Tuning a nanobody against a MazF-like toxin from Salimicrobium

The target, a PemK-like, MazF-like toxin from a type II toxin-antitoxin system: MQVGHLYELLFPYEEKQGGSRRPVFILAVNTEQHNALGLKITHSGPTYNHPYRYRVQDWSHANLDEGSHIQYDRYKRYDNQTLRSRGVLSERDYREIARLFTRYHLL

The starting nanobody (VHH): DVQLQESGGGLVQAGGSLRLSCAASGSVDSLIVMGWWRQAPGKEREFVARILDGRSTALADSVKGRFTISIDSAENTLALQMNRLKPEDTAVYYCFAFDKRFYWGQGTQVTVSS

Predicted structure:
């Protein structure tokens, strides 16, 4: 898996067991532990109960629909896998989501 | 790729001070995050401090009021000023950076004797 790319991956539900397969954005890769840090893509914008969502600006470049958001208060670590990329964020979208993520998680 | 090298570790008595430095091969002002983690013997690596975009700082609760993180753009270094050191601060201190990947230094030993 490559930094800045999107993959179809299982992402856990917040309130129940299981998860759904959905676009997951790879923010970072840990080469020593062979894993990747993934963030969920959703069409739901920020709300009072879910404020930590970044609206993708260059959505067409990333092969996403307009109104796609990245949720940055949750993440999942994935074992590094050979998967087909379904898109890649623009540099400006990557830098902004990385800034928001690291600010929230104190990385 | 960014290369990180720590310096300034050593032995100090409790109540003393040390200043750690981290040299980076790229511009420190262009990195999204720089910071410090530490690992004491037999413990997991723990967060100490970070600076976001060279401006916004955060520190772990255990070091607030005692440690200060800063960037020196002229020297192209990240610094950690450690005051009022305690034996519990004894650890290997790692410089880290994030910009698309996590980068780690090799670590510098800090030992605080009572």
């Amino acid at each position: 898996m490559q930094v800045g790319h999107l993959y179809e991956l299982l992402f856990p539900y917040e309130e129940k067991q299981g998860g759904s397969r959905r676009p997951v954005f790879i923010l970072a890769v840990n080469t020593e532990q062979h894993n990747a840090l993934g963030l969920k893509i959703t069409h739901s914008g920020p709300t009072y109960n879910h404020p930590y969502r970044y609206r993708v600006q260059d959505w067409s470049h990333a092969n996403l629909d307009e109104g796609s958001h990245i949720q940055y208060d949750r993440y999942k670590r994935y074992d590094n896998q050979t998967l087909r990329s379904r898109g890649v964020l623009s540099e400006r979208d990557y830098r902004e989501i990385a800034r928001l993520f690291t600010r929230y998680h104190l990385l | 790729d960014v290369q990180l090298q720590e310096s300034g570790g050593g032995l100090v008595q409790a109540g003393g001070s040390l200043r750690l430095s981290c040299a980076a091969s790229g511009s420190v002002d262009s990195l999204i995050v720089m910071g410090w983690w530490r690992q004491a013997p037999g413990k997991e690596r723990e967060f100490v401090a970070r600076i976001l975009d060279g401006r916004s700082t955060a520190l772990a609760d255990s070091v607030k009021g005692r440690f200060t993180i800063s960037i020196d753009s002229a020297e192209n270094t990240l610094a950690l000023q450690m005051n009022r050191l305690k034996p519990e601060d004894t650890a290997v201190y790692y410089c880290f950076a994030f910009d698309k990947r996590f980068y780690w230094g090799q670590g510098t030993q800090v030992t605080v004797s009572s």

The site was largely helical, taking in the target's E91, Y94, R95, A98, R99, T102 and R103. Beside these lay strand residues L27, A28 and V29 and loop residues V3, T31, L106 and L107. Numbering runs sequentially along each chain, with no antibody scheme. All structures and binding changes here were computed, and none was measured at the bench. Each variant was made from the best design so far, the parent, and compared with it.

The first mutation was F98M in CDR3, where the phenylalanine lay against the target's L27, A28, A98 and T102. With F98M, the binder ended up with worse predicted binding. It could not be placed reliably, so its contacts are unknown. A flexible methionine may fill this mostly nonpolar patch less well than a flat ring.

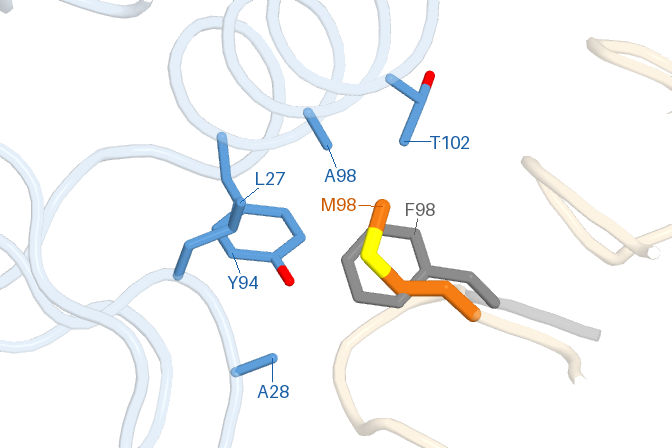
F98M near the target's L27, A28, Y94, A98 and T102, with the old side chain gray, the new one orange and target residues blue. Only one of the repeated predictions is pictured each time, with dashes for its possible hydrogen bonds; the text goes by what most predictions agree on, which may be fewer bonds.

Next came I32T in CDR1 with F96Y in CDR3. I32 had rested on the target's R95, and F96 on its L107. The paired change seemed to hurt predicted binding, and no dependable structure emerged. Both mutations put a hydroxyl into a nonpolar contact, so either could have been responsible.

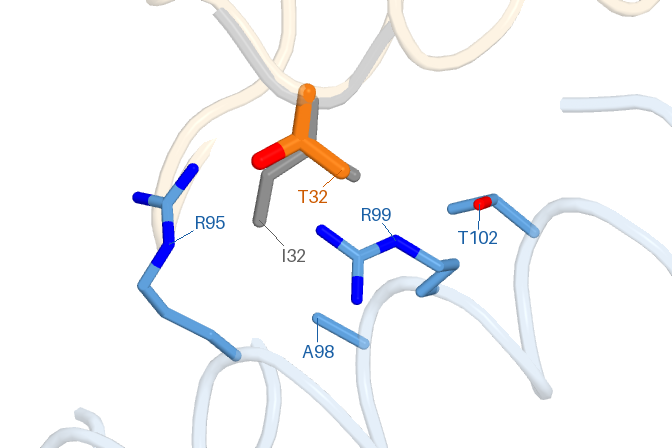
I32T, with the variant laid onto the parent's pose, near the target's R95, A98, R99 and T102.

L52M altered a CDR2 leucine lying along the target's R99 and R103. If it were adopted, the prediction said, the target would be held about as tightly as before. Methionine kept both contacts and also reached the target's T102, apparently an even exchange of greasy side chains. The starting design remained the parent.

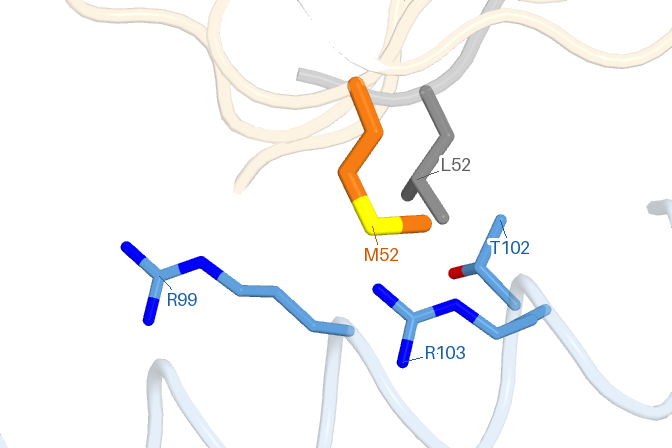
L52M beside the target's R99, T102 and R103.

L31F in CDR1 was then combined with D99Y in CDR3. L31 had no consistent contact, while D99 formed a salt bridge with the target's R95. With this pair, the binder ended up far better in predicted binding, and the variant became the parent. Y99 hydrogen-bonded to the target's E91 and lay against its Y94 and R95, whereas F31 only grazed R95. Elsewhere, the binder's F47 picked up the target's L107 as F96 lost it, and L52 took over the target's T102 from F98. Tyrosine's broad face and polar tip offer a plausible explanation, though this variant could not divide the credit.

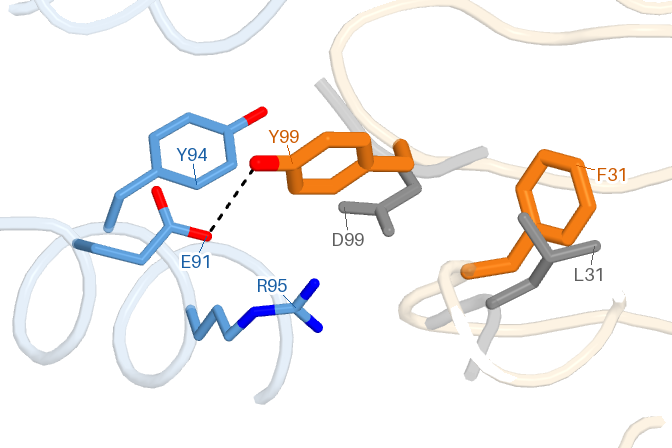
D99Y and L31F with the target's E91, Y94 and R95.

The same positions were changed again with F31R and Y99S, replacing the ring that brushed the target's R95 and the one that engaged its E91, Y94 and R95. This change seemed to hurt predicted binding badly, leaving no trustworthy pose. Serine is probably too short to do tyrosine's job, and a new arginine could repel the target's R95, but the effects were not separated.

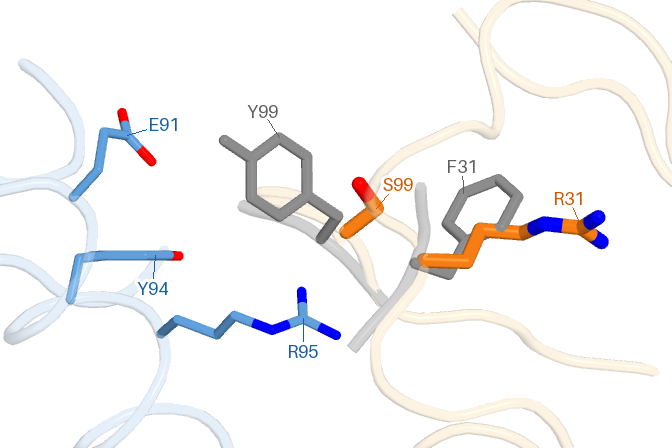
Y99S and F31R near the target's E91, Y94 and R95.

F31S was paired with R50K in CDR2. F31 had only its light contact with the target's R95, and R50 sat close to the like-charged target R103. Were both adopted, the target was predicted to be held far more weakly. S31 still skimmed R95, and K50 hydrogen-bonded to the backbone of the target's T102. The binder's F98 regained T102, and its F102 replaced F47 on the target's L107. These contacts do not explain so large a drop, or show which mutation caused it.

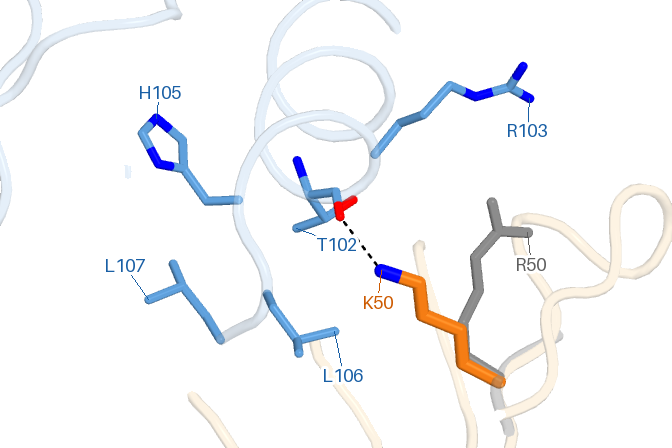
R50K among the target's T102, R103, H105, L106 and L107.

V33T changed a CDR1 valine that sat against the target's T102. Here the binder ended up with about the same predicted binding, and the parent was kept. T33 held that contact, while the binder's F98 gained T102 and L52 lost it. Threonine has nearly valine's shape, which may matter more here than polarity.

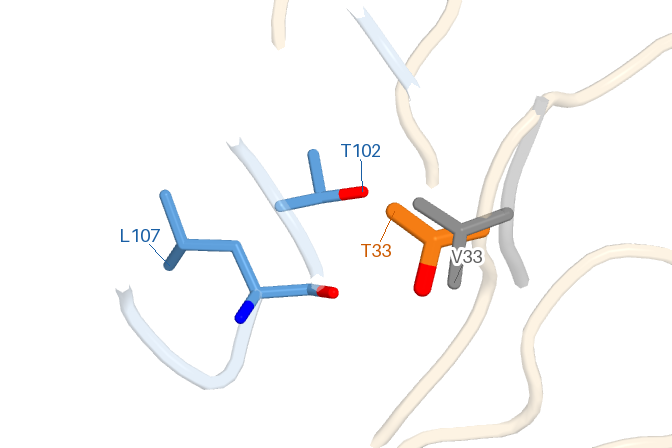
V33T with the target's T102 and L107.

F98G removed the CDR3 side chain that, in this parent, covered the target's L27 and A28. The change seemed to do severe harm to predicted binding, and the complex could not be modelled with confidence. Glycine would leave that patch uncovered and might loosen the loop as well.

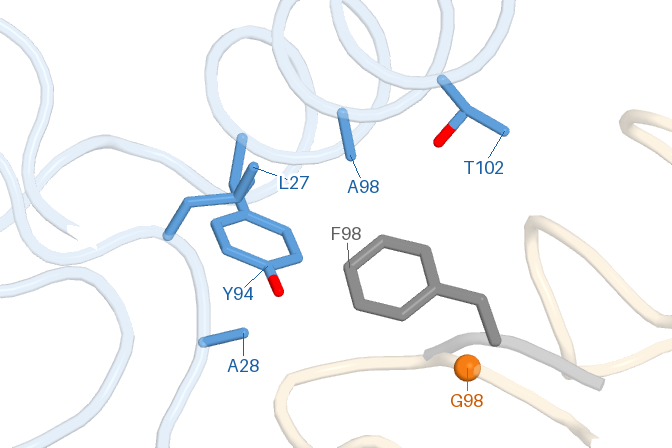
F98G near the target's L27, A28, Y94, A98 and T102.

K100F replaced a CDR3 lysine that lay against the target's V3 and Y94. K100 also made a backbone hydrogen bond to Y94 and paired main chain to main chain with the target's V29. Should this mutation be adopted, the target was expected to be held far more weakly. No reliable pose was found. A bulky ring may not fit where the slender lysine ran, and could disturb the backbone pairing too.

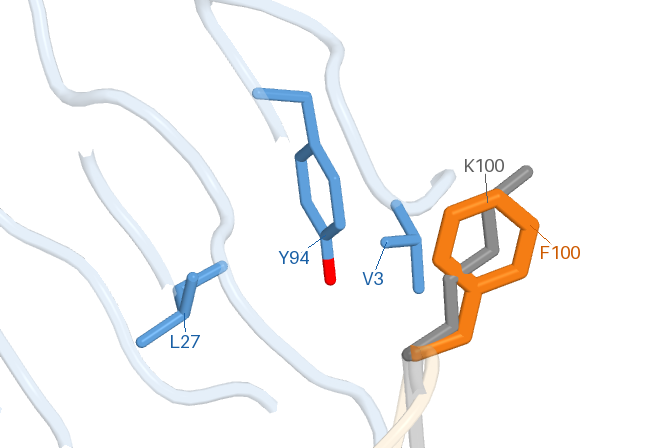
K100F near the target's V3, L27 and Y94.

F98L put a branched side chain in place of the ring over the target's L27 and A28. As for this variant, predicted binding ended up far worse. L98 made only glancing contact with the target's A28 and T102, and the binder's F102 came against A28. Hydrogen bonds from the binder's K100 to the target's V29 and from its R101 to the target's T31 were lost. Taken with methionine and glycine, this suggested that being hydrophobic was not enough, and that the ring's shape helped seat CDR3.

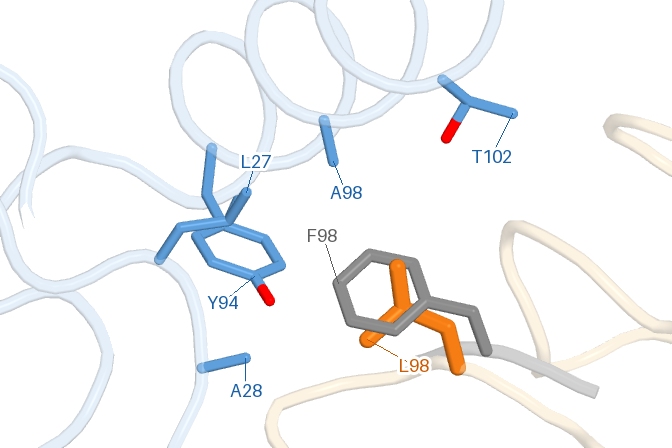
F98L near the target's L27, A28, Y94, A98 and T102.

Another variant combined A58V in CDR2 with K100F. A58 just reached the target's L107, and K100 engaged its V3, V29 and Y94. The combination seemed to hurt predicted binding greatly, with no credible placement. K100F had done that alone, so all one could say of A58V was that it offered no rescue.

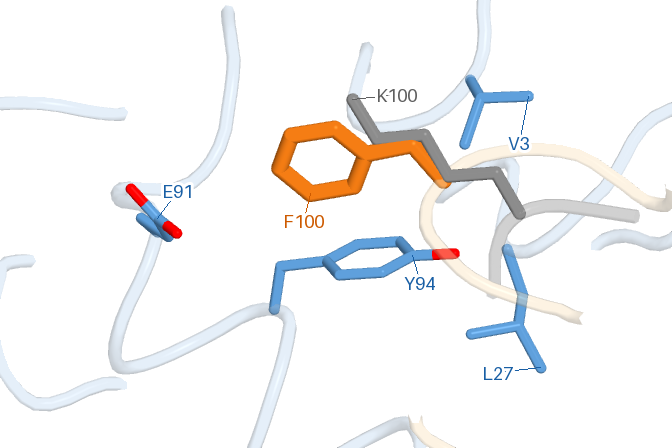
K100F, from the variant that also carried A58V, near the target's V3, L27, E91 and Y94.

R50V took away the binder's positive charge next to the target's R103. With it adopted, the target would be held more weakly, according to the prediction. V50 made only a faint contact with the target's L107, which now met the binder's A58 instead of F47. Relieving charge repulsion might have been expected to help, but perhaps arginine's length and hydrogen-bonding head were worth more. The contacts did not settle it.

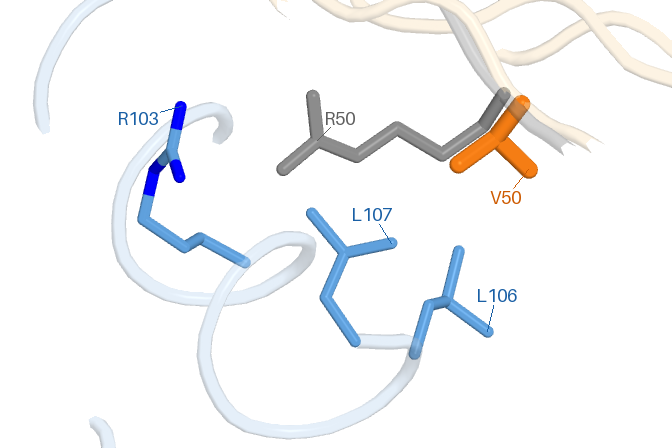
R50V with the target's R103, L106 and L107.

Y99F removed just the hydroxyl from the tyrosine that bonded to the target's E91 and leaned on its Y94 and R95. The binder ended up worse in predicted binding. F99 kept the ring contacts but lost the hydrogen bond, which points fairly directly to that bond being useful.

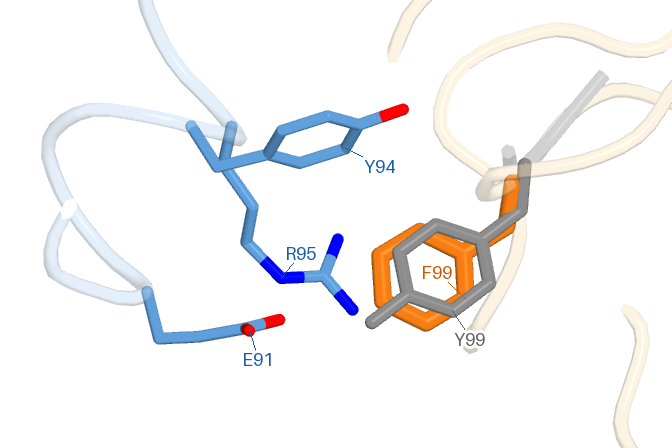
Y99F beside the target's E91, Y94 and R95.

I32E introduced an acid where isoleucine nestled among the target's R95, A98 and R99. The change seemed to hurt predicted binding a great deal, and the pose became uncertain. Despite the nearby positive charges, this position probably faces alanine and the nonpolar stems of the arginines, where burying a carboxylate is costly. The earlier variant containing I32T fits that reading.

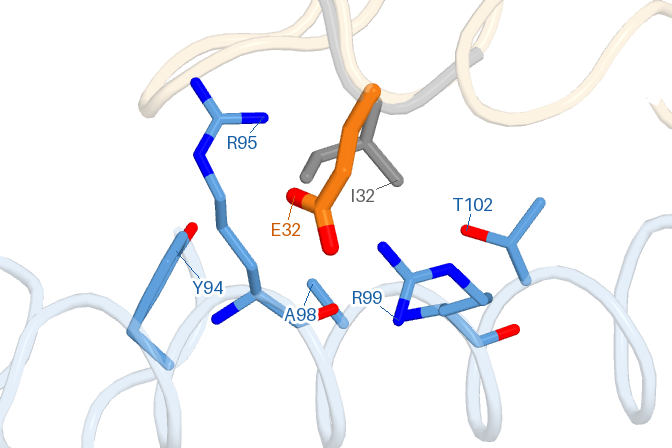
I32E, with the variant laid onto the parent's pose, near the target's Y94, R95, A98, R99 and T102.

L52I moved the branch point of the leucine touching the target's R99, T102 and R103. With this mutation adopted, the target was predicted to be held more tightly, and the variant became the parent. I52 stayed against both arginines and gave up T102, which the binder's F98 regained. A subtle improvement in fit is possible, but V33T caused the same handover without a gain, so the contacts offer no clear reason.

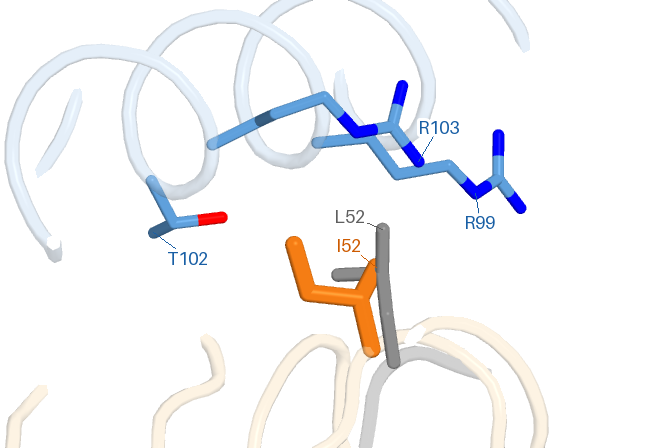
L52I beside the target's R99, T102 and R103.

I52D then put a short acid in place of that isoleucine against the target's R99 and R103. The binder ended up with better predicted binding, and the mutation was kept. D52 formed a salt bridge with R103, and the binder's R50 now lay against R103 without the earlier unfavorable charge contact. The binder's D53 stopped nestling against R99 but added a salt bridge to the target's R95, and F31 gained a backbone hydrogen bond to R95. Position 52 evidently tolerated nonpolar side chains, but an acid probably did more by offsetting the crowded positive charges.

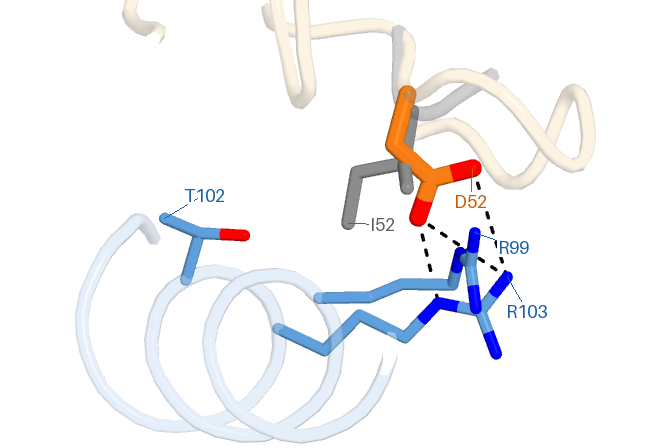
I52D beside the target's R99, T102 and R103.

That variant was the best overall. It carried L31F, L52D and D99Y relative to the start, and had far better predicted binding and a confidently modelled interface.

Its sequence: DVQLQESGGGLVQAGGSLRLSCAASGSVDSFIVMGWWRQAPGKEREFVARIDDGRSTALADSVKGRFTISIDSAENTLALQMNRLKPEDTAVYYCFAFYKRFYWGQGTQVTVSS

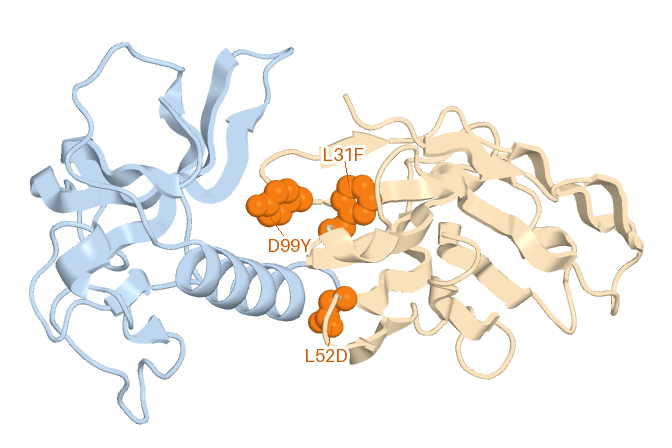
The final complex, with the target pale blue, the binder pale orange and side chains that differ from the start shown as orange spheres.

For this target, the predictions favored a CDR3 with phenylalanine at 98 over the target's L27, A28 and T102, tyrosine at 99 against its Y94 and bonded to its E91, and lysine at 100 along its V3 and Y94, with the backbone paired to its V29. In CDR1 they favored nonpolar isoleucine at 32 and accepted valine or threonine at 33. F31 was carried along but never tested alone. In CDR2 they favored keeping R50 and placing aspartate at 52 opposite the target's R103, next to D53, which bridged to the target's R95 and R99. The binder's F47 and F96 covered the target's L107 and L106, though neither was varied on its own.

The things to avoid, by these predictions, were trading the ring at 98 for a smaller or aliphatic side chain, dropping the hydroxyl at 99, putting phenylalanine at 100 and shortening R50 to valine. The arginine-rich helix was also no general invitation to add acids: one was favored at 52, where it could pair with a charged tip, and strongly disfavored at 32, where it would probably be buried.